A minibinder against an HxlR family regulator

A tryptophan, one helical turn from a phenylalanine, marks the binding site on this HxlR family DNA-binding transcriptional regulator from Allokutzneria. Its designed partner was a three-helix minibinder of 64 residues. All structures and binding effects described here were computed, and none was measured.

Target sequence: MSTSHPPGAAASVTRALEEIGDFEVLLVLTHVFCGVETEEELLATAGPRRDEAKELLQRMIEYGFLERRPRLQRSTMAWAYEVTRKGEELREVVTLLERFGERWAGPDAELLPYPRERVAR

Starting binder: MSISEAIERLERLRRFPPREAIEWVKEEARASGEELTDEEAETVVRLLASGLIFLYRRQRELMQ

Modelled complex:
């Protein structure tokens, strides 16, 4: 019998980590949430870990966090990735991770690539 | 503070989650309509610390 049913940041973190078992999912999602869409762009952010990133993208599709669609780009077909509804549940997790890091890990909050659209200074 | 110092700070926080971090998580969850027990919030603190440790280690590797 189900014991918990309300969605929330804590439930989403637990569920995501149990299902994928890998914090690398969060790295990919930070880029996708920031608007990085094509496979070429996503693999470029992985640098020397390009092959690992490609394997992870395939697992994220299998787990239902991402889907990919062909996209015509300069007369060439390429894969573009979009976050599913299931993957959108992780947006709150990435946001919470960023806030937690800013508060508890010290001043180096630049690890997460989310653009700061508004700066009140 | 260096990335290595941030990792060490997070490792200590994960091993011994301070009350303030537990309460912070409970407040964040409450803002989204969720009430967490202390045990649940402590679990979230440990998971968040683990995720940041992972990301910082990856960032450190890329700077090599």
């Amino acid at each position: 019998m189900s014991t918990s049913h309300p969605p929330g940041a804590a439930a989403s973190v637990t569920r995501a980590l149990e299902e994928i078992g890998d914090f690398e999912v969060l790295l990919v999602l930070t880029h996708v949430f920031c608007g990085v869409e094509t496979e070429e762009e996503l693999l470029a952010t992985a640098g020397p870990r390009r092959d690992e990133a490609k394997e992870l993208l395939q697992r994220m599709i299998e787990y239902g966090f991402l889907e990919r669609r062909p996209r015509l780009q300069r007369s060439t077909m390429a894969w573009a990735y979009e976050v599913t509804r299931k993957g959108e549940e992780l947006r709150e997790v990435v946001t919470l991770l960023e806030r937690f890091g800013e508060r508890w890990a010290g001043p180096d909050a630049e690890l997460l690539p989310y653009p700061r659209e508004r700066v009140a200074r | 503070m260096s990335i290595s110092e941030a990792i060490e700070r997070l490792e200590r926080l994960r091993r011994f989650p301070p009350r303030e971090a537990i309460e912070w998580v409970k407040e964040e969850a409450r803002a989204s309509g969720e009430e967490l027990t202390d045990e649940e919030a402590e679990t979230v603190v440990r998971l968040l610390a683990s995720g940041l440790i992972f990301l910082y280690r990856r960032q450190r590797e890329l700077m090599q």

The binder's first two helices gathered around target Trp104 and Phe100, while its third ran past target Leu97 and Phe23 toward the charged pair Glu24 and Arg49. Each variant was made from the incumbent, the best design up to that point.

One would expect the Leu13Ile variant to bind about as tightly as the starting design. In the first helix, leucine had touched target Phe100 and Trp104, whereas isoleucine, which branches closer to the backbone, reached only Trp104. The swap was not kept.

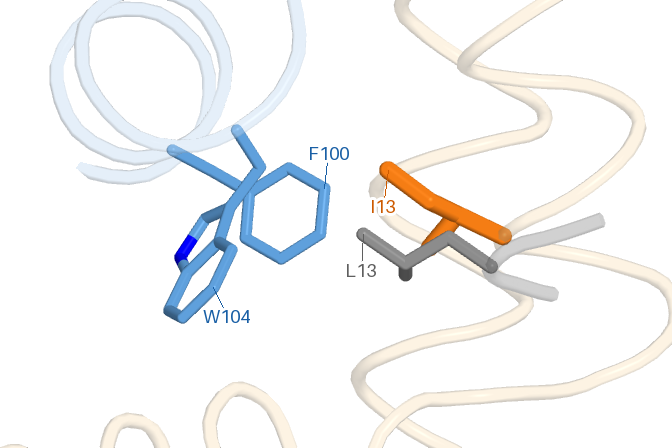
Leu13Ile beside target Phe100 and Trp104, with the old side chain gray, the new one orange and target residues blue. Throughout, dashed lines are the polar contacts of just the one model drawn; the discussion ignores those that don't recur across predictions.

According to the structural model, Phe54Pro decreased binding. This third-helix ring had rested against target Phe23 and Glu24, and proline retained only Phe23. Lacking a backbone amide hydrogen, proline may also have strained the helix.

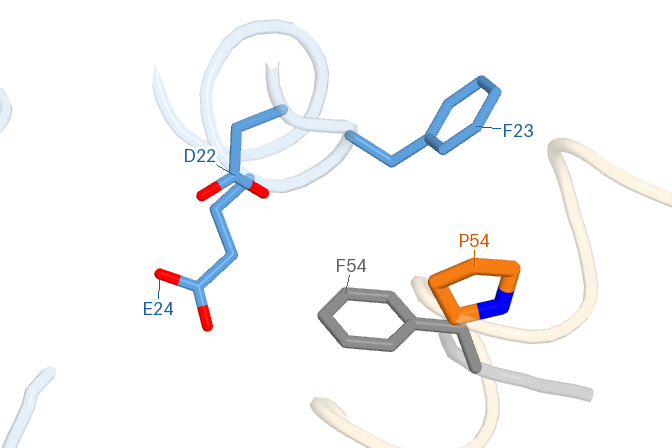
Phe54Pro with target Asp22, Phe23 and Glu24.

With Glu34Met, binding was expected to fall below the incumbent's. Either side chain at this loop position met target Gly8, so the local contact offered no explanation. Farther away, binder Leu55 lost target Leu111, and binder Tyr56 lost target Ala105.

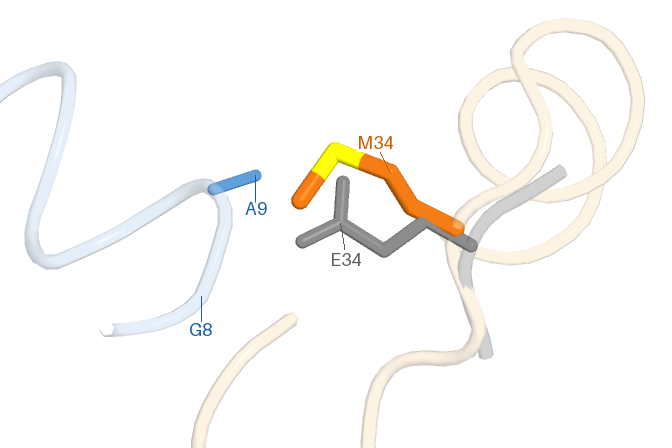
Glu34Met near target Gly8 and Ala9, with the old binder laid onto the new pose.

One would expect Ser2Leu/Ser50Ala to bind far more weakly. Binder Ser2, near the chain's start, had only grazed target Asp108, while Ser50 in the third helix had lain against target Phe23. The variant could not be placed reliably on the target, and neither swap could be blamed individually.

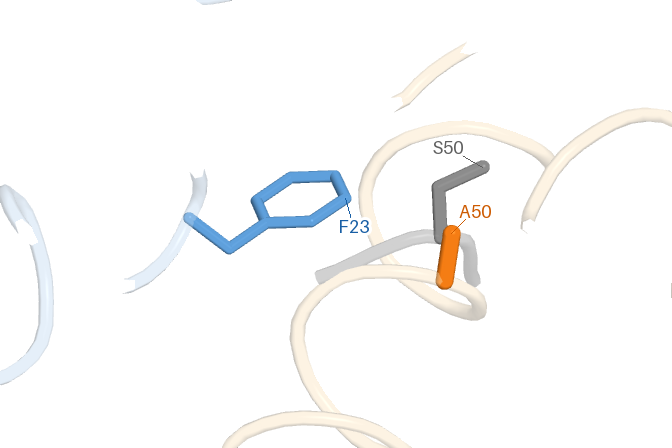
Ser50Ala beside target Phe23.

In the model, Leu48Lys/Leu55Phe greatly decreased binding. In the third helix, Leu48 had nestled among target Leu96, Leu97 and Phe100, and Leu55 had met target Leu27 and Leu111. Burying a lysine's charge in such oily surroundings was a plausible cost, but the swaps came together and yielded no trustworthy structure.

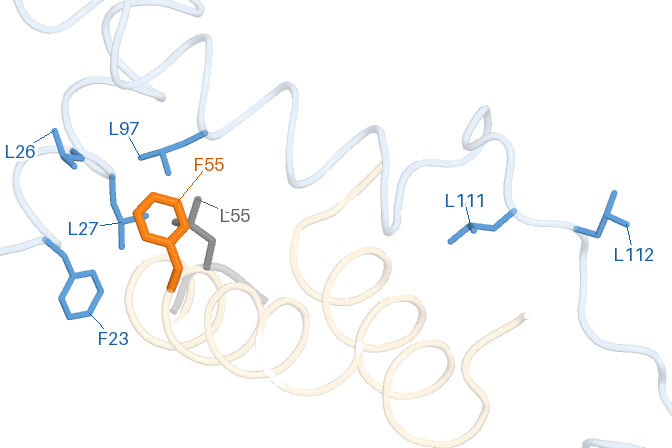
Leu55Phe among target Phe23, Leu26, Leu27, Leu97, Leu111 and Leu112.

Once Phe54Tyr was introduced, binding was expected to increase. The ring stayed against target Phe23 and Glu24, and the new hydroxyl allowed hydrogen bonds to target Glu24 and Arg49. In this background, those bonds may have outweighed binder Leu55's loss of target Leu111. The variant became the incumbent.

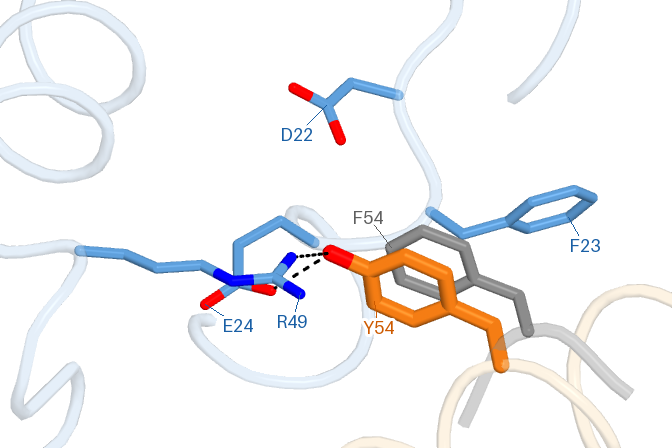
Phe54Tyr with target Asp22, Phe23, Glu24 and Arg49.

One would expect Gln59Trp to bind far more weakly than the new incumbent. Late in the third helix, glutamine had skimmed target Glu110, Leu112 and Pro113. Tryptophan settled against Pro113, but binder Arg58 no longer leaned on target Arg49, suggesting that the bulky ring disturbed the neighboring fit.

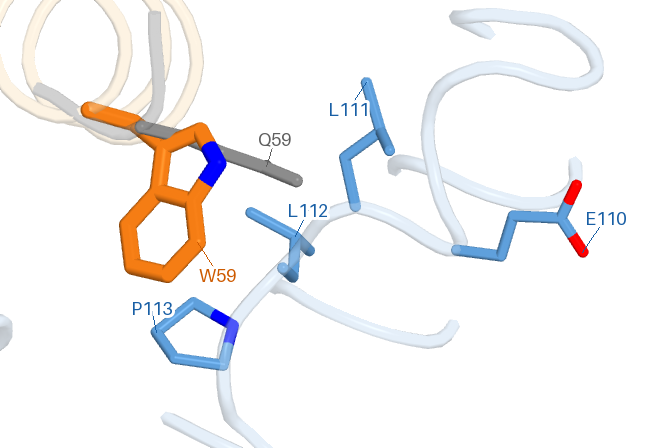
Gln59Trp beside target Glu110, Leu111, Leu112 and Pro113.

According to the model, Leu13Ile, now alongside Tyr54, left binding essentially unaffected. Isoleucine again kept target Trp104 and gave up Phe100, while binder Leu52 gained target Gly101. The incumbent stood.

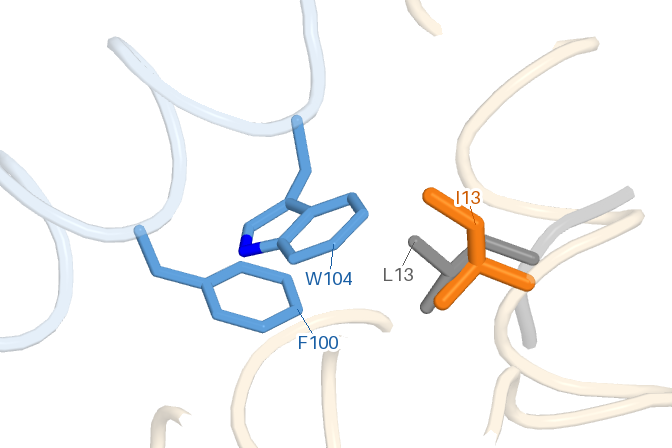
Leu13Ile with target Phe100 and Trp104.

With Trp24Glu/Tyr54Lys, binding was expected to drop sharply. Trp24, in the second helix, had spread across target Leu96, Arg99, Phe100 and Trp104; glutamate instead formed a salt bridge with target Arg103 and a hydrogen bond to Trp104. Binder Lys54 kept target Phe23 but lacked tyrosine's hydrogen bonds. The new polar links apparently could not repay the loss of both rings.

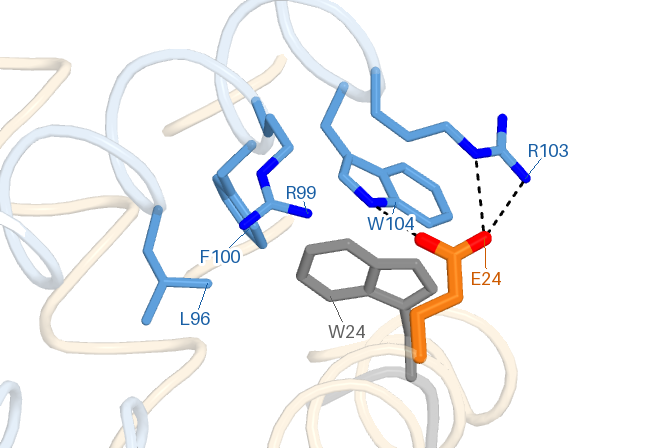
Trp24Glu among target Leu96, Arg99, Phe100, Arg103 and Trp104.

One would expect Gly51Ala/Tyr54Pro to bind more weakly. In the third helix, alanine firmed up glycine's faint contact with target Phe23, which binder Ser50 lost. Proline surrendered the hydrogen bonds to target Glu24 and Arg49 and, given its earlier showing, was the likelier cause.

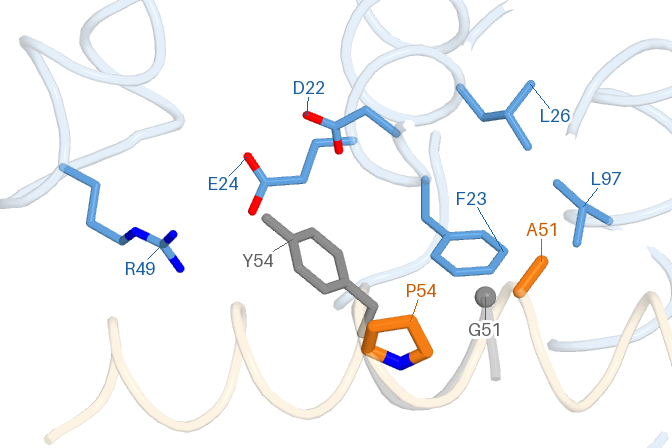
Gly51Ala/Tyr54Pro near target Phe23, Glu24, Arg49 and Leu97.

The model indicated that Ala6Asp/Glu34Arg greatly decreased binding. In the first helix, a neutral residue at the fringe became a negative charge near target Asp108, inviting repulsion. In the loop, arginine loosened the contact with target Gly8. Binder Leu55 also lost target Leu27, and either swap could have contributed.

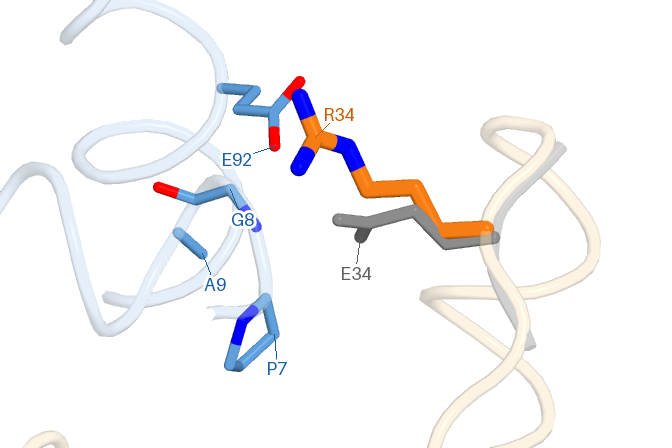
Glu34Arg near target Pro7, Gly8, Ala9 and Glu92, with the old binder laid onto the new pose.

After Arg58Asn, binding was expected to fall steeply. This third-helix arginine had formed a salt bridge with target Glu24, donated a hydrogen bond to the backbone of target Ala46 and lain along target Leu27 and Arg49. The shorter asparagine offered only a hydrogen bond to Arg49, whose salt bridge with binder Glu61 disappeared. Arginine's reach and charge seemed worth the like charge nearby.

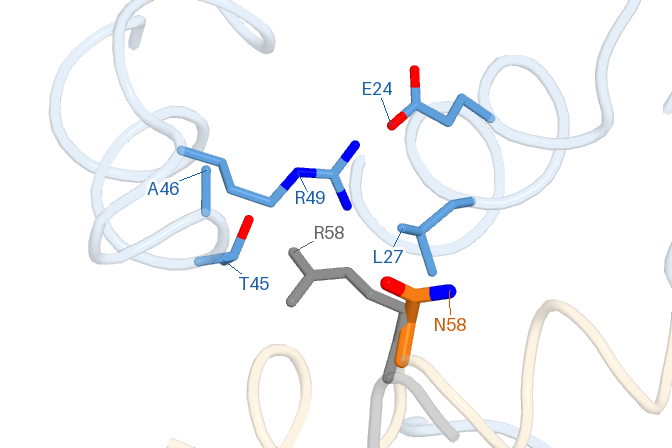
Arg58Asn with target Glu24, Leu27, Ala46 and Arg49.

One would expect Leu55Phe on its own to bind more tightly. In the incumbent, leucine had touched target Leu26 and Leu27; phenylalanine also reached Leu97 and Leu111, probably filling this leucine-lined hollow more completely. Binder Leu52 and Glu61 gained contacts too. The variant became the incumbent, and its result pointed to lysine as the trouble in Leu48Lys/Leu55Phe.

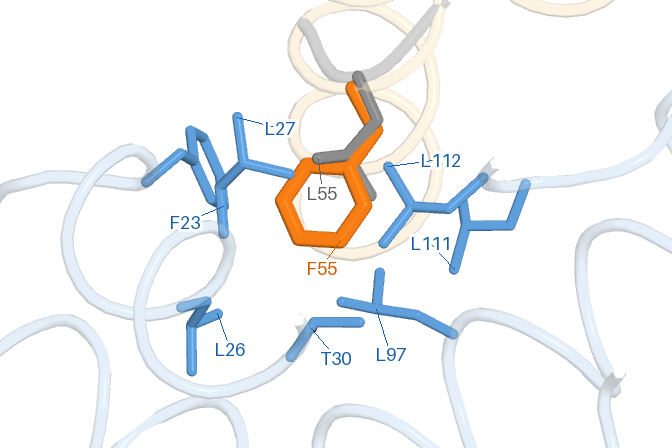
Leu55Phe among target Leu26, Leu27, Thr30, Leu97 and Leu111.

According to the model, Tyr56Leu left binding about the same. This third-helix tyrosine had covered target Ala105, Ala109, Glu110 and Leu111, while leucine held only Leu111. The broader coverage apparently added little, although tyrosine was retained.

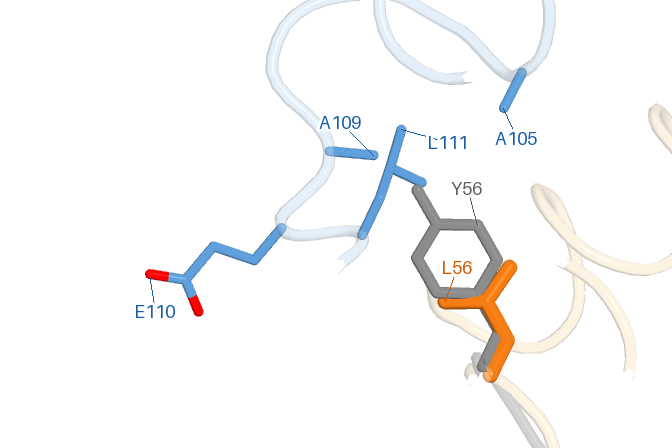
Tyr56Leu beside target Ala105, Ala109, Glu110 and Leu111.

With Ala6Gly/Glu28Asn, binding was expected to stay level. Binder position 6 remained marginal. In the second helix, asparagine preserved the contact with target Leu96 and replaced the salt bridge to target Arg99 with a hydrogen bond, perhaps an adequate substitute. Neither swap was kept.

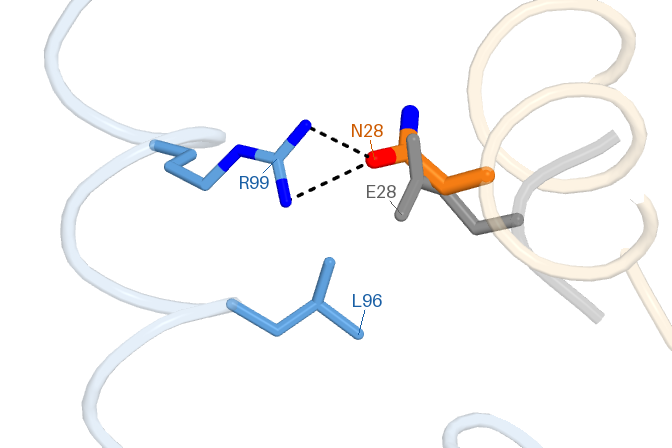
Glu28Asn with target Leu96 and Arg99.

One would expect Arg58Val to bind more weakly. Valine still touched target Leu27 but could supply neither the salt bridge nor the backbone hydrogen bond, and binder Tyr54 lost its bonds to target Glu24 and Arg49. The arginine thus appeared to support a wider polar network.

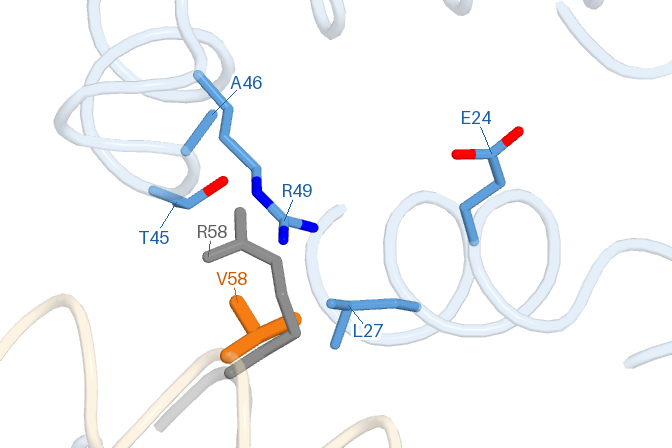
Arg58Val with target Glu24, Leu27, Ala46 and Arg49.

In the model, Tyr54Phe/Tyr56Leu left binding roughly unchanged. Phenylalanine forfeited the hydrogen bonds but added target Leu27 to Phe23 and Glu24, while leucine again held only target Leu111. Since Tyr56Leu alone had been neutral, the hydroxyl of binder Tyr54 seemed dispensable in this setting. The incumbent kept both tyrosines.

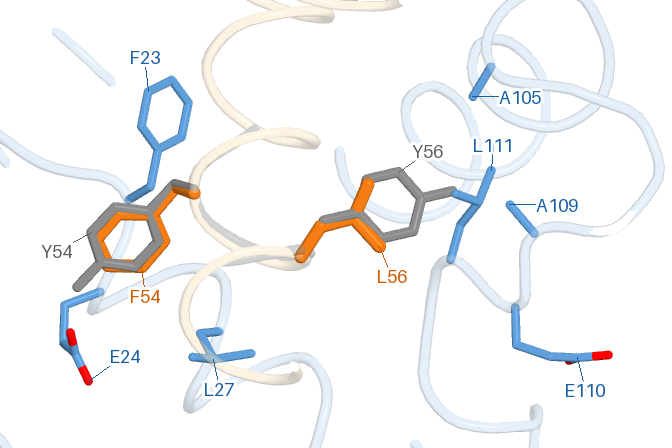
Tyr54Phe/Tyr56Leu near target Phe23, Glu24, Leu27, Ala105 and Leu111.

Once Val25Asn was made, binding was expected to match the incumbent's. This second-helix valine had no lasting contact with the target, and asparagine merely brushed target Leu96. The swap was set aside.

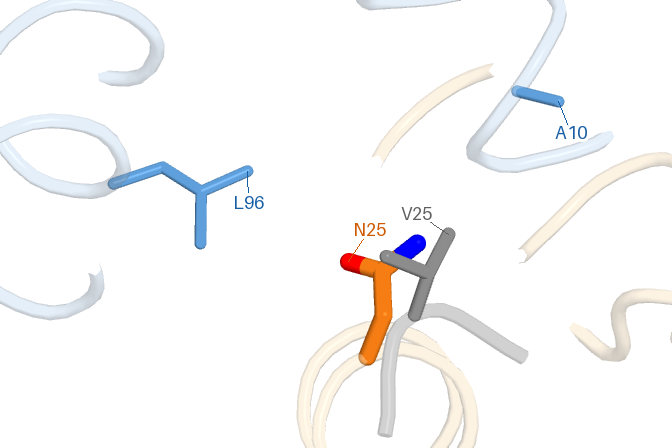
Val25Asn near target Ala10 and Leu96.

One would expect Gly51Ala/Leu52Gly to bind more tightly. Alanine's methyl group settled against target Phe23 and Leu97, which glycine had scarcely reached. Next door, removing leucine sacrificed close contact with target Leu97, Phe100, Gly101 and Leu111, yet binder Ala49 gained target Phe100, and binder Leu10 and Trp24 gained target Trp104. Redistributing bulk may have let the helices seat better, though neither swap was tested alone. Both were kept.

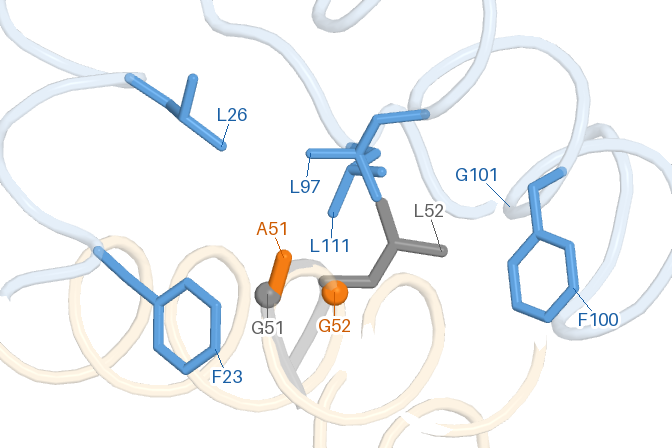
Gly51Ala/Leu52Gly among target Phe23, Leu97, Phe100, Gly101 and Leu111.

The best design overall therefore carried Gly51Ala/Leu52Gly/Phe54Tyr/Leu55Phe and was predicted to bind far better than the starting design.

Final binder: MSISEAIERLERLRRFPPREAIEWVKEEARASGEELTDEEAETVVRLLASAGIYFYRRQRELMQ

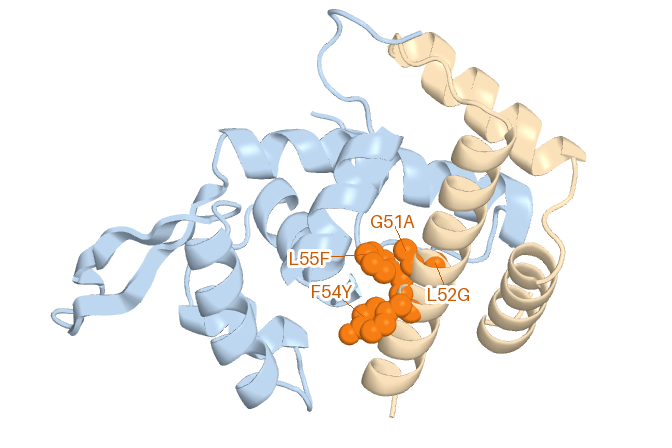
The final complex, with the target pale blue, the binder pale orange and the side chains that differ from the start as orange spheres.

The predictions favor a binder that covers this target's hydrophobic surface with well-fitted nonpolar side chains: Trp24 against target Phe100 and Trp104, Leu48 against target Leu96 and Leu97, and Phe55 in the leucine-lined hollow, with the small pair Ala51 and Gly52 nearby. Of these, only Phe55 was tested in isolation. At the charged edge, they favor Arg58 bridging to target Glu24 and an aromatic ring at binder position 54, where the value of a hydroxyl depends on context. Binder positions 13, 25, 28 and 56 tolerated the swaps tried. The predictions argue against proline at 54, short side chains at 58, tryptophan at 59 and methionine at 34 and, less certainly, against charged residues at 24 or 48.